Side-chain swaps in an antibody Fv modelled against ribosomal protein bL17

The starting design was an antibody Fv of 235 residues, modelled against the large ribosomal subunit protein bL17 of Ureaplasma parvum serovar 3. Its heavy variable domain (VH) lay on the target's strands, while its light variable domain (VL) reached toward the neighbouring helices. All structures and effects described here are a model's predictions, plausible but untested by experiment.

Target: MSYINKPGKTRAWRKMVSRQQVSDVISHGSIVTTKTKAKESQRHVDHLITLAKKNTLASRRAAAAILLGTNQHSADDLLRKLFNELGPKYANRAGGYTRVIKLGNRPGDNTEEAVLQLV

Starting design: VH: QVQLVQSGAEVKKPGSSVKVSCKASGGTSTKVSYSWVRQAPGQGLEYLGYIITFVDYVNYNEKFKGRVTITADKSTSTAYMELSSLRSEDTAVYYCARGSSKHGSYRGGMDVWGQGTMVTVSS VL: DVVMTQSPLSLPVTLGQPASISCRSSQSLDDDYYGSSVNWFQQRPGQSPRRLIYKVSNLDSGVPDRFSGSGSGTDFTLKISRVEAEDVGVYYCMQYSSRSNTFGQGTKLEIK

Numbering is sequential along each chain, and binder residues are marked VH or VL, while unmarked residues belong to the target. In CDR-H2, VH Ile52, Phe54 and Val55 gathered around target Leu103, and VH Tyr57 covered target Ser30, Ile31, Val32 and Val115. In CDR-H3, VH Tyr106 also met Leu103, and VH Ser105 hydrogen-bonded to Glu113. CDR-L1 formed salt bridges from VL Asp31 to Lys37 and from VL Asp32 to Arg14. Each mutant was compared with its parent, the best design up to that point.

Swapping VL Tyr33 to Trp and VL Gly35 to Gln left predicted binding about the same. The indole left the tyrosine's place on Thr36 for a helical surface including Val17, Gln21 and Lys37. The glutamine reached Thr34 and hydrogen-bonded to Arg106, where glycine had made no lasting contact. However, the pose shifted, breaking the starting bonds to Glu113 and Lys37, which may have offset the additions. The parent was kept.

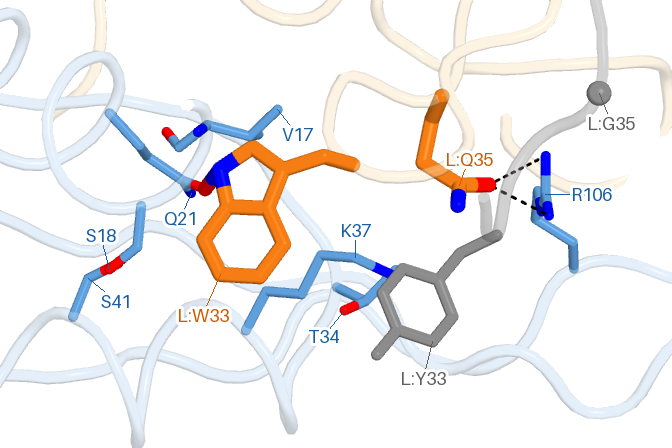
VL Tyr33 to Trp and VL Gly35 to Gln near target Val17, Gln21, Thr34 and Arg106, with old side chains gray, new ones orange and target residues blue. Each close-up shows one of several predicted models, with close polar atoms joined by dashes; the discussion ignores those that don't recur across predictions.

The mutant with VH Tyr57 to Trp and VH Ser105 to Lys showed a large predicted loss. The original residues had covered the strand around Val32 and bonded to Glu113. The mutant could not be placed reliably on the target, so no new contacts were available to explain the result, and both swaps were dropped.

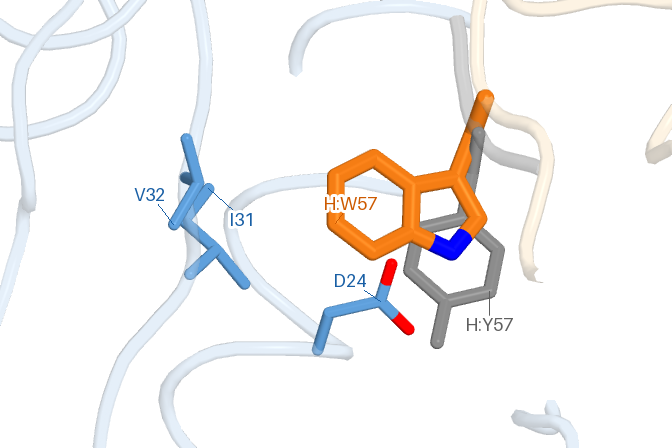
VH Tyr57 to Trp beside target Asp24, Ile31 and Val32, with the parent overlaid on the mutant's pose.

When VH Ser105 to Lys was paired with VL Arg99 to Ser, predicted affinity hardly moved. The lysine replaced a hydrogen bond to Glu113 with salt bridges to both Asp109 and Glu113. The serine gave up the arginine's hold on His28, and the pose shifted. Since the lysine was tolerated here, VH Trp57 became the likelier cause of the preceding loss, although it was never tested alone. The parent remained unchanged.

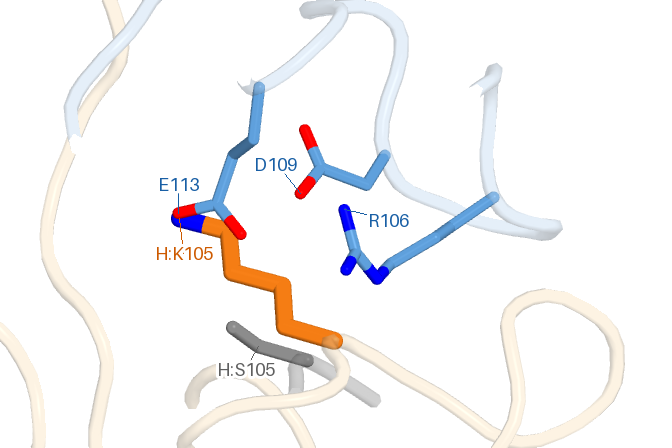
VH Ser105 to Lys with target Arg106, Asp109 and Glu113.

VL Asp30 to Glu together with VL Lys55 to Tyr gave a slight predicted gain. In CDR-L2, the lysine had lacked a stable partner, whereas the tyrosine rested against Arg106. An aromatic ring plausibly suits an arginine neighbour better than another positive charge does. VL Glu30 only grazed Lys9 and Trp13, much as the aspartate had grazed Trp13. The contributions could not be separated, and both swaps were carried into the new parent.

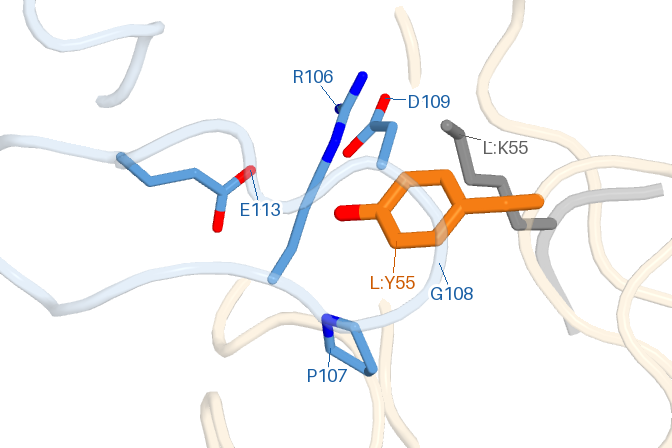
VL Lys55 to Tyr beside the target stretch from Arg106 to Asp109.

A mutant carrying VL Asp32 to Ser and VL Tyr55 to His was expected to bind about as well as this parent. The serine lost the aspartate's contact with Trp13, and the histidine lay against Gly108 where the tyrosine had met Arg106. The smaller ring thus stayed on the same stretch of the target. Neither swap was retained.

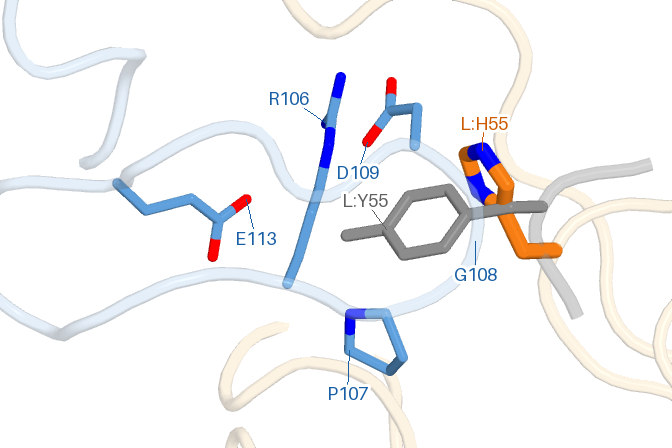
VL Tyr55 to His with target Arg106, Pro107, Gly108 and Asp109.

On its own, VL Asp32 to Ser also made no appreciable difference to predicted binding. Contact with Trp13 again disappeared, and in a shifted pose VL Tyr55 picked up Pro107 and Glu113 while VH Ile52 left Leu103. The aspartate therefore appeared dispensable, which suggested that the histidine in the previous mutant had been roughly neutral too. The parent stood.

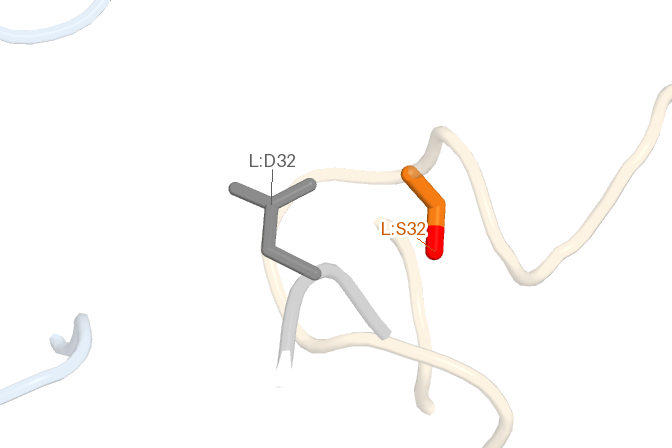
VL Asp32 to Ser, with the parent overlaid on the mutant's pose and no target residue near enough to draw.

With the single swap VL Tyr34 to Leu, predicted affinity rose. The tyrosine in CDR-L1 had only brushed Arg106 and Asp109. The leucine settled against Val32, Thr33, Thr34 and Glu113, and its backbone hydrogen-bonded to Arg106. A compact, branched hydrophobic side chain apparently fitted this strand surface better than the longer phenol. This mutant became the parent.

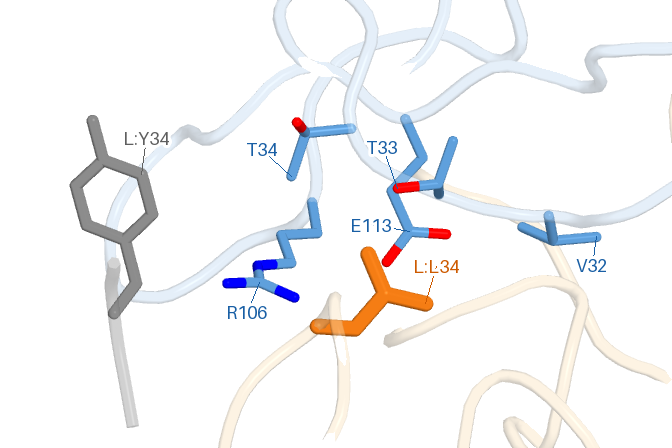
VL Tyr34 to Leu among target Val32, Thr33, Thr34, Arg106 and Glu113.

Combining VH Gly104 to Leu with VL Ser98 to Trp was expected to reduce affinity. Both small residues had made only marginal contact, and their replacements reached Pro107 and Gln20, respectively. However, the parent's salt bridge between VL Arg99 and Asp24 was lost. The bulky indole may have disturbed its neighbour, or CDR-H3 may have needed the flexibility of glycine. The pair was set aside.

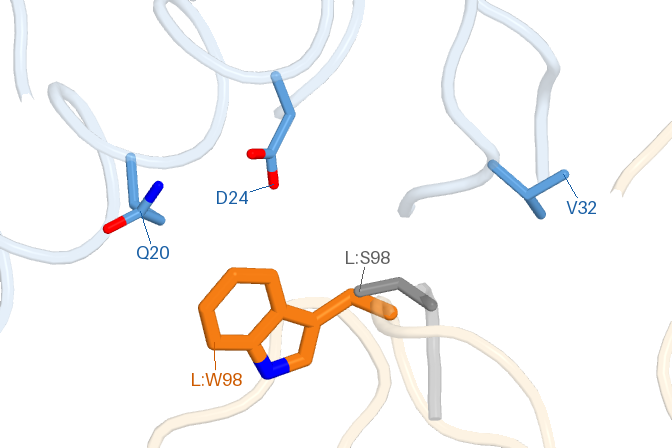
VL Ser98 to Trp near target Gln20, Asp24 and Val32.

VL Tyr33 to Trp with VL Leu34 to Tyr produced a predicted loss. In the parent, VL Tyr33 now nestled among Val17, Gln21, Ile31 and Thr33 and hydrogen-bonded to Asp24. The tryptophan lay on Trp13 and Arg14 instead, while the restored VL Tyr34 touched Thr34 and Thr111 but missed Val32. Undoing the leucine could account for the result by itself, especially as VL Trp33 had been tolerated earlier. Neither swap went forward.

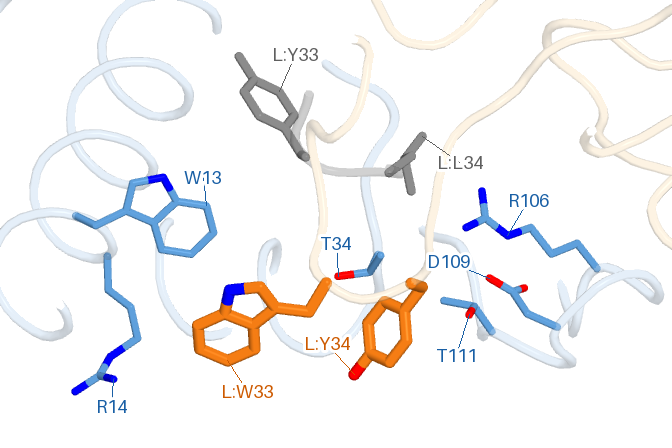
VL Tyr33 to Trp and VL Leu34 to Tyr with target Trp13, Arg14, Thr34 and Thr111.

For VL Tyr33 to His plus VL Arg99 to Asp, predicted binding was weaker. The histidine sat against Thr36, away from the tyrosine's site. The aspartate hydrogen-bonded to Asn71 but put a negative charge near Asp24, where the arginine had formed a salt bridge. Both side chains thus gave up bonds to Asp24, and repulsion probably added to the cost. The parent was retained.

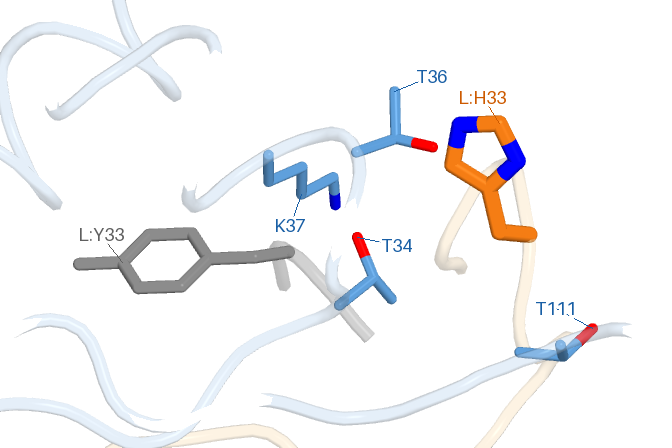
VL Tyr33 to His near target Thr34, Thr36, Lys37 and Thr111.

The mutant with VL Glu30 to Val and VL Tyr55 to Lys was expected to be a weaker binder. The valine leaned on Lys9, which the glutamate had scarcely reached. The lysine formed a salt bridge to Asp109, but brought its charge close to Arg106, the tyrosine's former partner. VL Tyr33 also lost its bond to Asp24, and VL Leu34 left Val32. These costs may have outweighed the new salt bridge, and the swaps were discarded.

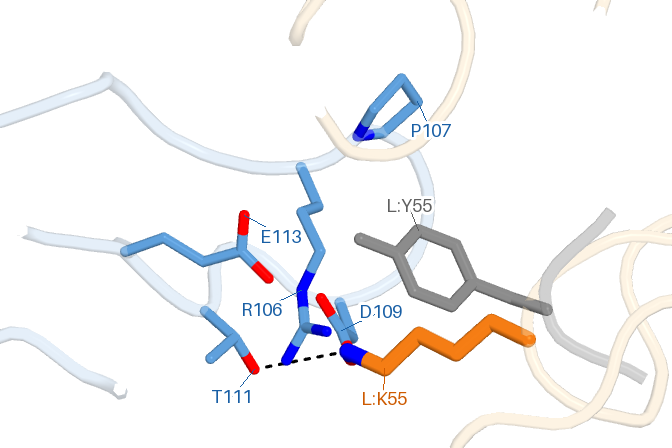
VL Tyr55 to Lys with target Arg106, Asp109 and Thr111.

After VH Phe54 to Leu and VH Lys102 to Val, predicted affinity fell. The phenylalanine had rested on Leu103, whereas the leucine found no consistent contact. VH position 102 merely skimmed Pro107 with either side chain. Loss of the aromatic ring's reach was therefore the more evident explanation, though the swaps were not separated. The parent was again kept.

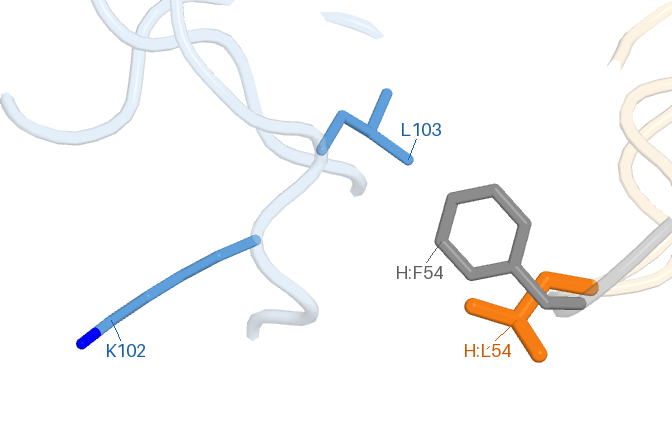
VH Phe54 to Leu beside target Lys102 and Leu103.

Swapping VH Tyr106 to Met and VH Arg107 to Trp was expected to enhance affinity. The methionine preserved contact with Leu103 and added a backbone hydrogen bond to Glu113. The arginine had formed a salt bridge to Glu113 but sat near the like charge of Arg106. The tryptophan instead covered Val32, Thr33 and Glu113, taking over much of the surface held by VL Leu34. VH Ser101 also gained hydrogen bonds to Glu113 and the Leu103 backbone. Relief of repulsion and broader nonpolar contact may both have helped, and the pair entered the new parent.

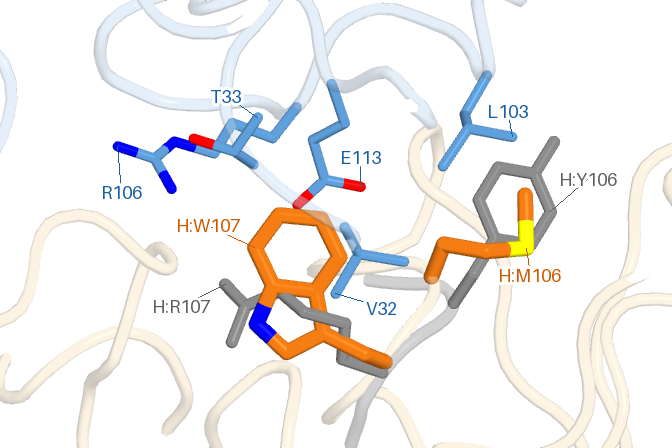
VH Tyr106 to Met and VH Arg107 to Trp with target Val32, Thr33, Leu103, Arg106 and Glu113.

VL Glu30 to Asp, made alone, resulted in a predicted loss. The glutamate had lightly touched Lys6 and Trp13, and the shorter aspartate had no regular partner. Such faint contacts did not explain the outcome well. The pose also shifted, removing hydrogen bonds from VH Asp56 to Gln117 and from VL Tyr55 to Arg106, so the effect may have been indirect. The glutamate was kept.

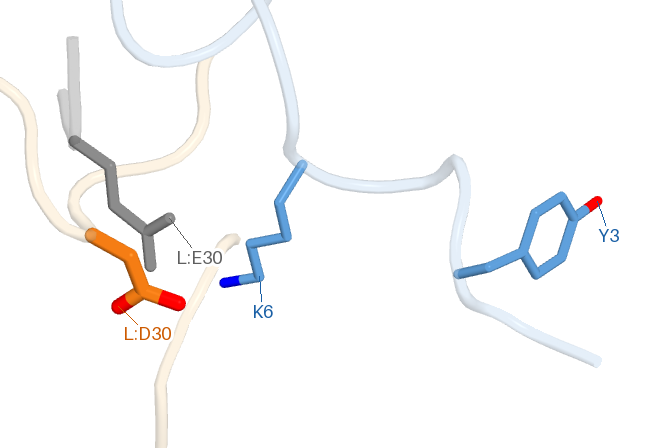
VL Glu30 to Asp near target Tyr3 and Lys6.

VL Glu30 to Asp combined with VL Tyr55 to His left predicted affinity essentially level. The aspartate again made no lasting contact, while the histidine traded the tyrosine's interactions with Arg106 for contact with Gly108 and a hydrogen bond to Asp109. The histidine may have compensated for the shorter acid in this setting, but the mutant did not replace the parent.

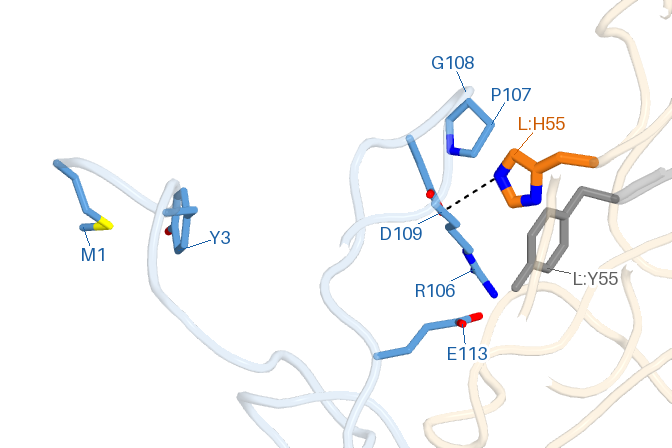
VL Tyr55 to His with target Arg106, Gly108, Asp109 and Glu113.

The best design overall carried VH Tyr106 to Met, VH Arg107 to Trp, VL Asp30 to Glu, VL Tyr34 to Leu and VL Lys55 to Tyr. It was expected to be a far stronger binder than the starting design, although its interface was modelled with only moderate confidence.

Best design: VH: QVQLVQSGAEVKKPGSSVKVSCKASGGTSTKVSYSWVRQAPGQGLEYLGYIITFVDYVNYNEKFKGRVTITADKSTSTAYMELSSLRSEDTAVYYCARGSSKHGSMWGGMDVWGQGTMVTVSS VL: DVVMTQSPLSLPVTLGQPASISCRSSQSLEDDYLGSSVNWFQQRPGQSPRRLIYYVSNLDSGVPDRFSGSGSGTDFTLKISRVEAEDVGVYYCMQYSSRSNTFGQGTKLEIK

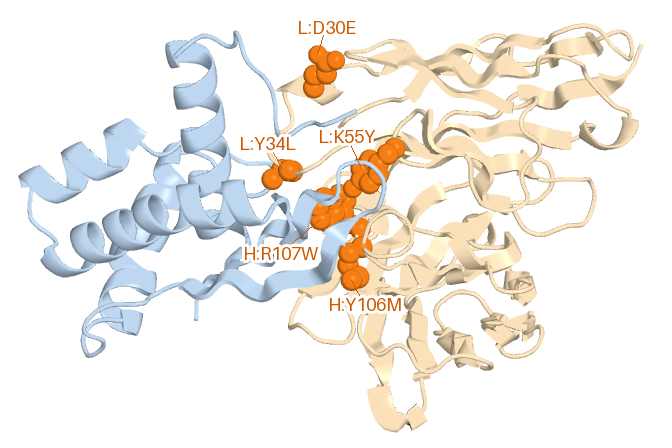
The whole complex, with the target pale blue, the binder pale orange and side chains that differ from the start as orange spheres.

Taken together, the predictions favored hydrophobic coverage of the target's strands, with VH Ile52, Phe54 and Met106 on target Leu103, VH Val55 on Ile101, and VH Tyr57 and Trp107 on target Val32. Leucine was preferred to tyrosine at VL 34, though it was compared only before VH Trp107 took over its site. Glu113 was served by uncharged hydrogen-bond donors, namely VH Ser101, VH Ser105 and the backbone of VH Met106. The stretch around Arg106 suited tyrosine or histidine at VL 55. On the helical side, the favored arrangement placed VL Tyr33 against Val17 and Gln21, the positive VL Arg99 opposite Asp24, and glutamate at VL 30.

The predictions argued against positive charge crowding Arg106, an acid facing Asp24, a smaller side chain at VH 54, and added bulk at VH 57, VH 104 or VL 98. These cautions came from paired swaps, so each remained an inference about the individual position.